Designing a minibinder against 3-oxoacyl-[acyl-carrier-protein] reductase

The chemical problem on this reductase is to satisfy two kinds of surface with one small protein. A strand and its adjoining loop offer backbone groups that need hydrogen-bond partners, while nearby helices mix nonpolar patches with charged side chains. Nothing here is measured in a lab: the structures and the effect of every swap come from computer prediction.

The target sequence: MVRRVQEEHGKLDILVNNAGIQYVAPVHEFPEDKWNQIIEVILNAPFHATKAALPAMIDAGWGRVVNTGSMHALVASPFKSAYNAAKHGIAGFTKTAALEVATTGVTVNAVCPGYVMTELIERQLENQAKTRGIPKEKVIKDVLLVDQPIKRFVKPEEVGALVRHLCTDDAAAITGACLSIDGGWTAR

The starting 65-residue binder: MYYLKYIDSKGEKQKVAGKTLLEIYEKLFEIIKEDPNLNPLSIAIEDEDGDVVADPGFLSKDFKF

Modelled complex:
């Protein structure tokens, strides 16, 4: 019975596209290979996964696609050109995919966190300290959290709770959304 | 070059190479079809340097986060 239910609904009921890499440099010094890699990982991979997952979701009449956006899907920061382009691209992709499947019982959304303490942030701190010529502690105080009004990192479990909600039946009317969970970053 | 890592339904670590992310995702979908009881939270995609660049989740409706 459990196997039959799984076969009828499939393991492709929920797709969470979580991908992120960063490279910090001025636009005119941005390495081509880093640009291409960031676009491939952040923008193209969620497209590949969504393209493969949607037919089963549509046939089942139920599905949830949740893309990892960023406040950088909505606003920008200097020196993060490929990341901003790719995250803005995910916002556009989320909207158009949601519209195509709106009548099918499938929803497509992006969660857009602010700064979350992750390995990506740790590498970013090192690169930004080097690029800006200042200690990591000043990068945290004067760069990362200056524009995040709650003045703390967003917790991974806070993002996870939003993702869980989007995957419930109660979230059926939330689709095509780019939902900020950024401590107020994008409110101004 | 990318590497797809996961824990299969037998609890064994698996690693599959691919030249592009498209190739990796095509292989992932075939793997999920053939081994539907693999650990869905174990999926990670690494670049040549061993850094995780993506960790997609492919879950059932009944999955408990």
């Amino acid at each position: 019975m459990v196997r039959r239910v799984q076969e009828e609904h499939g393991k492709l009921d929920i797709l969470v596209n979580n991908a992120g890499i960063q490279y910090v440099a001025p636009v005119h010094e941005f390495p081509e290979d880093k640009w291409n890699q960031i676009i491939e990982v952040i923008l193209n991979a969620p497209f590949h996964a969504t393209k493969a997952a949607l037919p089963a979701m549509i046939d089942a009449g139920w599905g949830r696609v949740v893309n990892t956006g960023s406040m950088h899907a909505l606003v920008a920061s200097p020196f993060k050109s490929a990341y901003n382009a790719a995250k803005h691209g995910i916002a556009g992709f989320t909207k158009t995919a949601a519209l195509e499947v709106a009548t099918t019982g499938v929803t497509v959304n992006a969660v857009c966190p602010g700064y979350v303490m992750t390995e990506l942030i740790e590498r970013q701190l090192e690169n930004q300290a080097k690029t800006r010529g200042i200690p990591k502690e000043k990068v945290i105080k004067d760069v990362l959290l200056v524009d995040q009004p709650i003045k703390r990192f967003v917790k991974p479990e806070e993002v996870g709770a939003l993702v869980r909600h989007l995957c419930t039946d109660d979230a059926a009317a939330i689709t095509g959304a780019c939902l900020s969970i950024d401590g107020g970053w994008t409110a101004r | 070059m990318y590497y797809l890592k996961y824990i299969d339904s037998k609890g064994e670590k698996q690693k599959v190479a691919g030249k592009t992310l498209l190739e990796i995702y095509e292989k992932l979908f075939e793997i999920i079809k053939e081994d539907p009881n693999l650990n869905p939270l174990s999926i990670a995609i690494e670049d040549e340097d061993g850094d995780v660049v993506a960790d997609p989740g492919f879950l059932s409706k009944d999955f408990k986060f």

The binder lays its first helix against the target's helical surface and runs a later stretch of chain along target residues 11 to 20. Each round makes one swap in the best design so far and is compared with that design.

Round 1 is p.Ala54Tyr, in a binder loop where alanine rests against target Ala19. The variant's predicted grip is far looser than before. No reliable bound arrangement emerges, so there are no new contacts to read. Possibly a ring cannot fit where a methyl group sat. Ala54 stays.

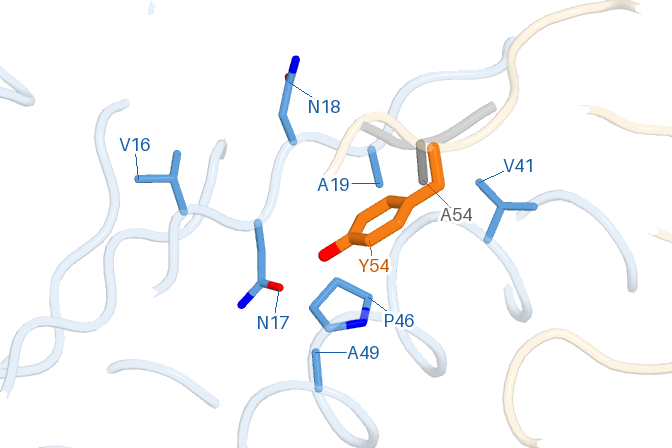
The p.Ala54Tyr site with target Asn18, Ala19 and Val41, showing the old side chain in gray, the new one in orange and target residues in blue. Each close-up shows one of several predicted models, with close polar atoms joined by dashes; the text follows the consensus of the predictions, so the two can differ.

Round 2 is p.Phe29Ile, in the binder's first helix, where the ring touches target Leu12, Ala49, Ala52 and Ala53. Predicted binding stays about level. Isoleucine keeps only the Ala52 contact, which suggests that not all of the ring's contacts are essential. With no gain, Phe29 stays.

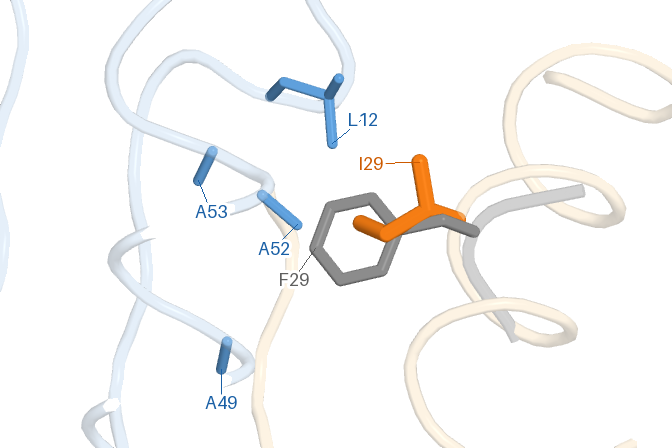
The p.Phe29Ile site with target Leu12, Ala49, Ala52 and Ala53.

Round 3 is p.Lys61Leu. This binder loop lysine makes a backbone hydrogen bond to target Asp13, lies against Asp13 and Trp62, and forms a salt bridge with Asp169. Binding-wise, the variant is predicted to be badly impaired. It has no dependable placement on the target. Leucine is shorter and uncharged, so losing the salt bridge is a plausible cause, and the swap is dropped.

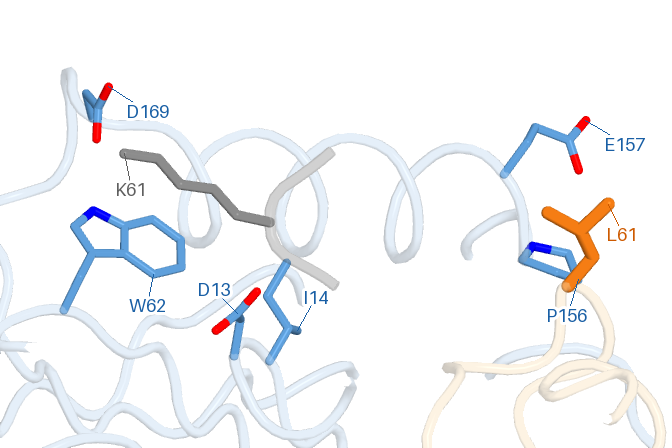
The p.Lys61Leu variant laid onto the earlier design's pose, with target Asp13, Trp62 and Asp169.

Round 4 is p.Asp55Arg. The binder's loop aspartate pairs backbone to backbone with target Asn18, touches it and makes a further hydrogen bond to it. The modelled grip is tighter than before. Arginine keeps only the backbone pairing, and binder Pro36 loses its packing against target Lys11, so the contacts don't explain the gain. A more favorable charge is one guess. Arg55 is carried forward.

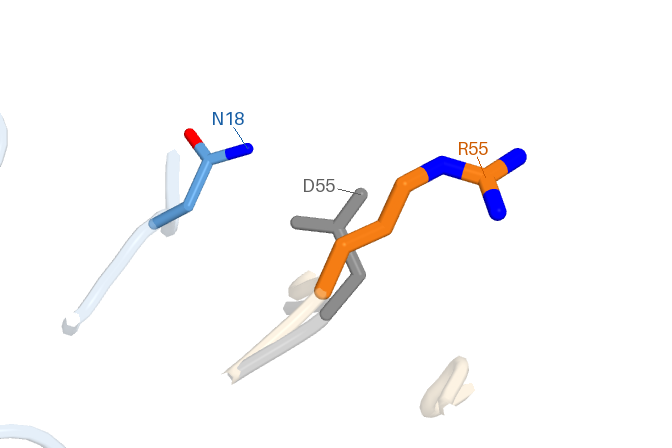
The p.Asp55Arg site with target Asn18.

Round 5 is p.Leu21Phe, at a binder helix position that leans on target Glu40 and Val41. Predicted binding drops. Phenylalanine keeps both contacts and adds target Ala45. Elsewhere, binder Tyr2, Phe29 and Lys33 gain contacts with target Val41, Val2 and His9, respectively. The larger ring may nudge the binder into a poorer fit despite touching more. Leu21 stays.

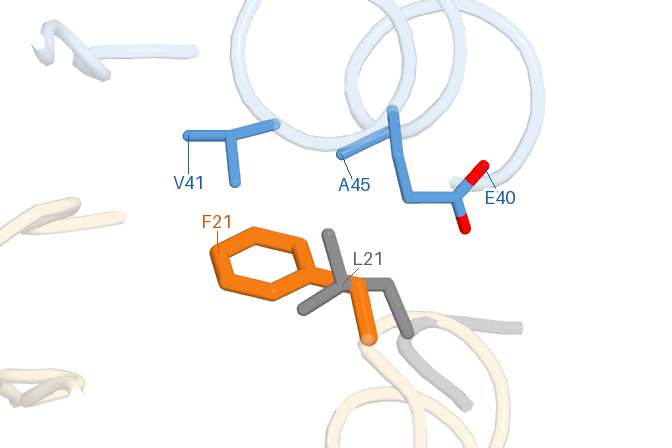
The p.Leu21Phe site with target Glu40, Val41 and Ala45.

Round 6 is p.Arg55Tyr, where the binder's arginine holds target Asn18 through the backbone alone. In the prediction, binding is impaired. Tyrosine makes the same bond, so contacts cannot separate the two. Arginine's edge over both aspartate and tyrosine would fit a preference for positive charge, though no partner for that charge is evident. Arg55 stays.

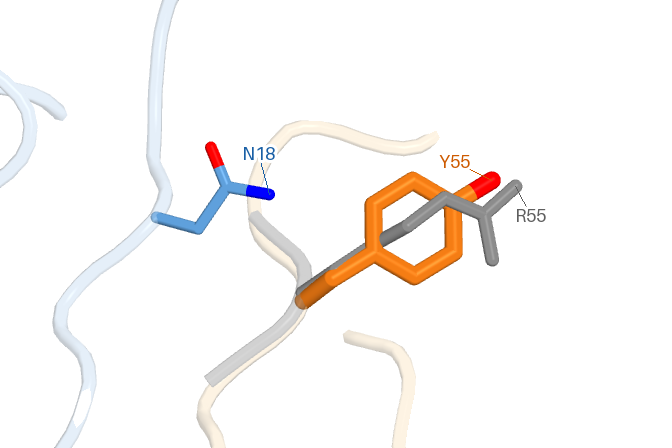
The p.Arg55Tyr site with target Asn18.

Round 7 is p.Phe29Met. In the best design so far, this binder ring touches target Leu12, Ala52 and Ala53. The variant's computed grip is looser. Methionine keeps Leu12 and Ala52 but misses Ala53. Isoleucine lost more contacts without a penalty, albeit before Arg55 arrived, so methionine's flexibility may matter more than the missing contact. Phe29 stays.

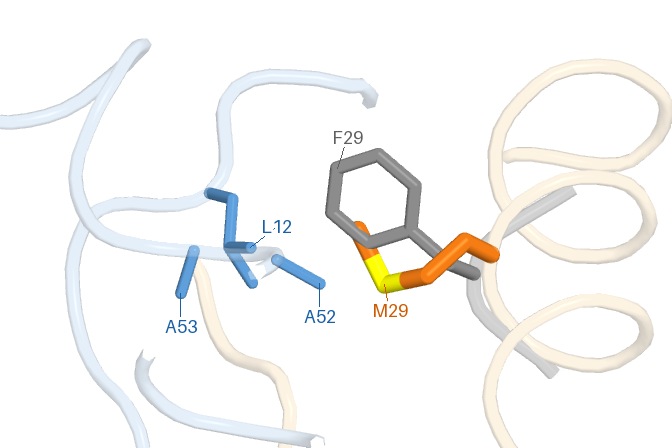
The p.Phe29Met site with target Leu12, Ala52 and Ala53.

Round 8 is p.Tyr2Gln, in the binder's first strand, where tyrosine only grazes target Gln37 and Val41. Binding is expected to drop. Glutamine finds no lasting contact with the target. The ring may provide useful cover at the interface edge or support the binder's own fold. Tyr2 stays.

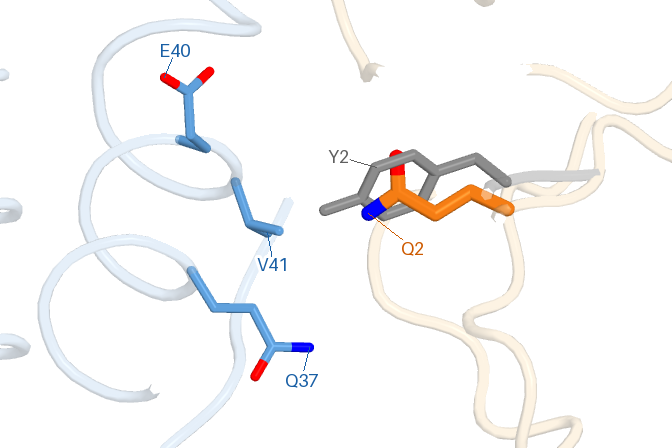
The p.Tyr2Gln site with target Gln37, Glu40 and Val41.

Round 9 applies p.Lys61Leu to the design carrying Arg55, where the binder's lysine still engages target Asp13, Trp62 and Asp169. Predicted binding is severely impaired. Again no trustworthy complex appears, so Arg55 apparently cannot make up for what the lysine supplies. The swap is discarded.

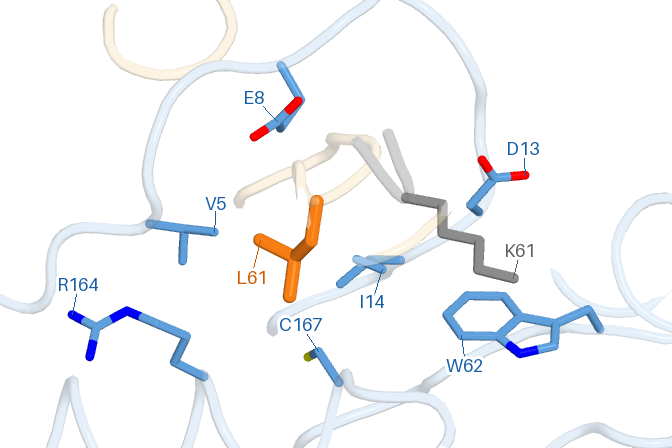
The p.Lys61Leu site with target Asp13, Trp62 and Arg164.

Round 10 is p.Tyr2Arg, replacing the binder ring that brushes target Gln37 and Val41. The modelled grip loosens. Arginine makes only glancing contact with target Glu40 and forms no salt bridge. Two flexible polar replacements now trail tyrosine, hinting that the ring itself is useful. Tyr2 stays.

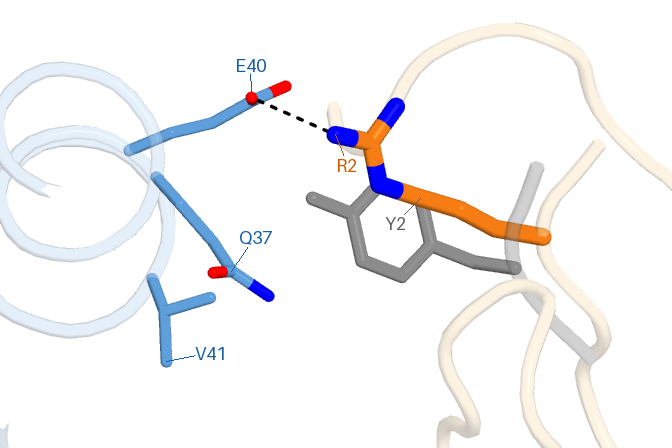
The p.Tyr2Arg site with target Gln37, Glu40 and Val41.

Round 11 is p.Phe29Trp, at the binder position facing target Leu12, Ala52 and Ala53. Computed binding falls. Tryptophan reaches the same residues, but binder Phe58 loses its contact with target Leu12. The bigger ring may disturb the packing that the two binder residues share around that leucine. Phe29 stays.

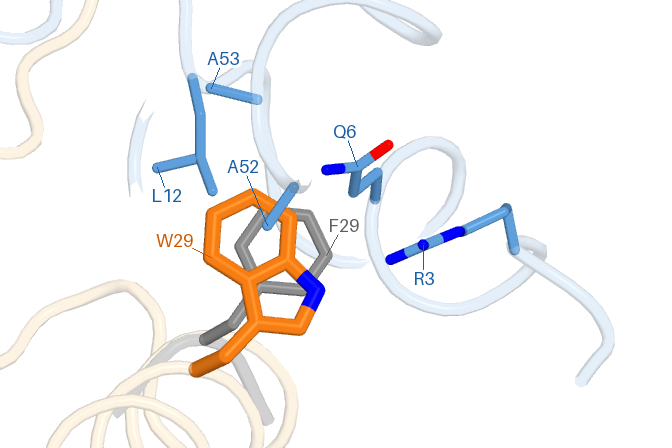
The p.Phe29Trp site with target Leu12, Ala52 and Ala53.

Round 12 is p.Ser60Val, at a binder loop serine in light contact with target Lys11, Asp13 and Ile14. Binding-wise, the prediction is worse. Valine skims the same residues, so the contacts offer no explanation. A branched, nonpolar side chain may suit this charged neighborhood or the local backbone poorly. Ser60 stays.

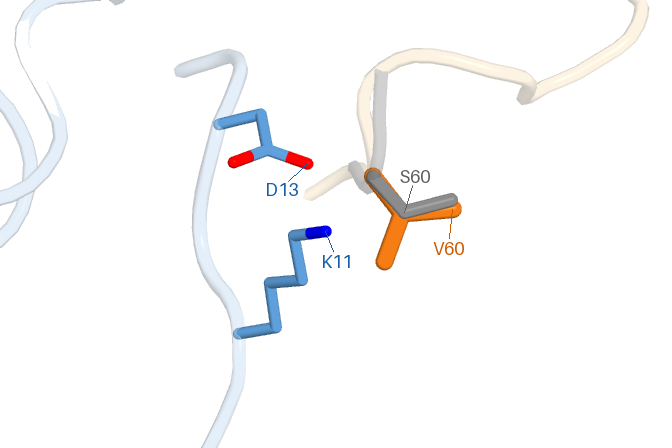
The p.Ser60Val site with target Lys11 and Asp13.

Round 13 is p.Lys61Arg, at the binder lysine that meets target Asp13 and Trp62 and pairs with Asp169. The predicted grip is about as tight as before. Arginine reproduces all those interactions, including the salt bridge. Set beside the leucine results, this suggests that the position needs a long, positively charged side chain, and either will do. Lys61 is retained.

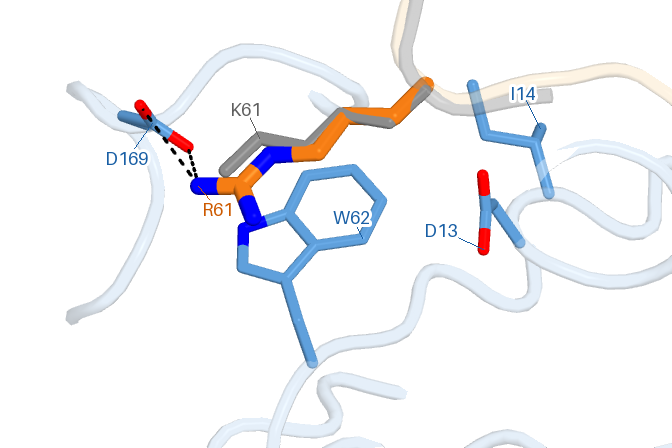
The p.Lys61Arg site with target Asp13, Trp62 and Asp169.

Round 14 is p.Val53Asp. This binder loop valine pairs its backbone with target Gly20 and nestles against Ile21 and Val41. Predicted binding goes down. Aspartate keeps the backbone bond but loses both nonpolar contacts and sits near the like charge of target Glu119, which together probably explain the loss. Binder Asp47 and Val52 gain contacts with target Gln37, and binder Asp51 forms a salt bridge with target Lys34, but these do not compensate. Val53 stays.

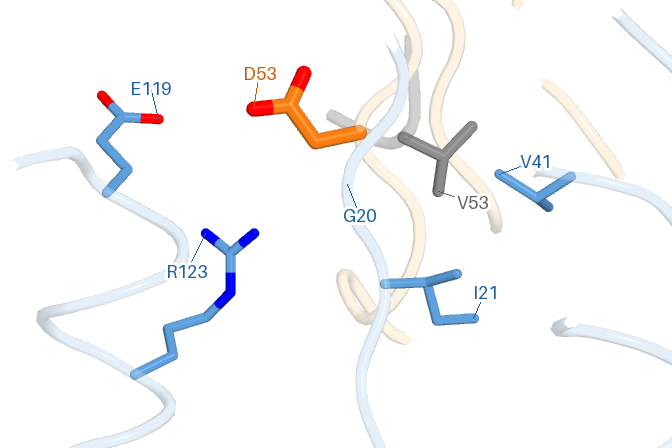
The p.Val53Asp site with target Gly20, Ile21, Val41 and Glu119.

Round 15 is p.Gly57Met, in the binder strand, where glycine makes a backbone-to-backbone hydrogen bond with target Val16. Binding-wise, the variant is predicted to be improved. Methionine preserves the bond and adds side-chain contact with Val16. It likely covers nonpolar surface that glycine left bare, and may also steady the strand. Met57 is carried forward.

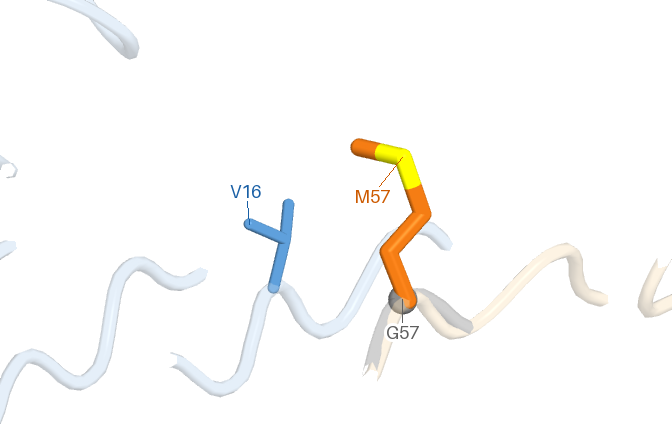
The p.Gly57Met site with target Val16.

Round 16 is p.Ser60Ile, where the binder's serine now just brushes target Asp13 and Ile14. The expected grip is looser than before. Isoleucine settles against target Lys11, and binder Phe29 regains contact with target Ala49, so the new contacts don't account for the drop. As with valine, branching or lost polarity may be responsible. Ser60 stays.

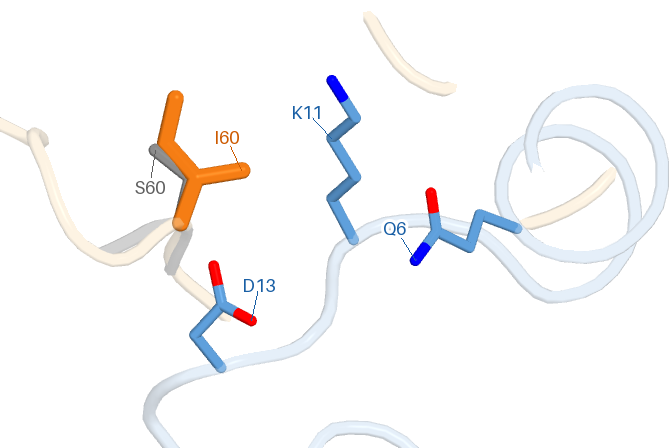
The p.Ser60Ile site with target Gln6, Lys11 and Asp13.

The best design overall combines p.Asp55Arg and p.Gly57Met. Its predicted binding is far better than the starting design's, and its interface is modelled with confidence.

The final sequence: MYYLKYIDSKGEKQKVAGKTLLEIYEKLFEIIKEDPNLNPLSIAIEDEDGDVVARPMFLSKDFKF

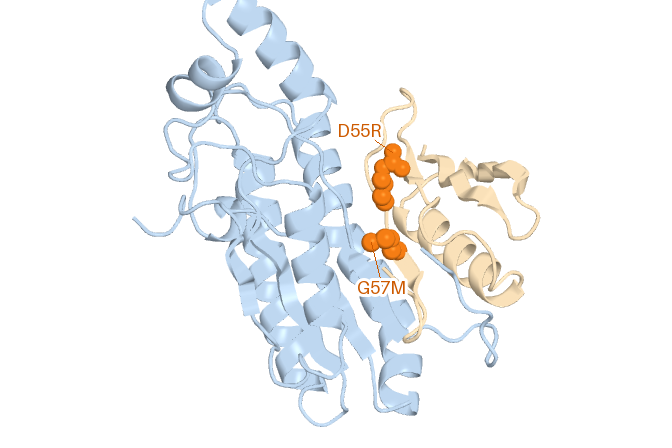
The whole final complex, with the target pale blue, the binder pale orange and the side chains changed by p.Asp55Arg and p.Gly57Met as orange spheres.

So what does this target want? The predictions favor a binder that pairs its backbone with target Asp13, Ile14, Val16, Asn18 and Gly20, through binder positions 59, 57, 55 and 53. Along that stretch, they favor nonpolar valine at 53, small alanine at 54, arginine at 55, methionine at 57 to cover target Val16, and small, polar serine at 60. Position 61 calls for lysine or arginine to reach target Asp169. On the helical side, they favor leucine at binder position 21 and phenylalanine at 29, where isoleucine looks tolerable, with tyrosine at 2 on the rim. Binder Leu22, Tyr25, Asp47, Phe58, Leu59 and Phe65 also contact the target, but their side chains are untested.

The largest predicted losses come from tyrosine at 54 and leucine at 61. The predictions also argue against an acid at 53, larger rings at 21 or 29, methionine at 29, tyrosine in place of Arg55, flexible polar residues at 2, and branched nonpolar residues at 60. Extra contacts alone are a poor guide here, since several variants gain them while predicted binding falls.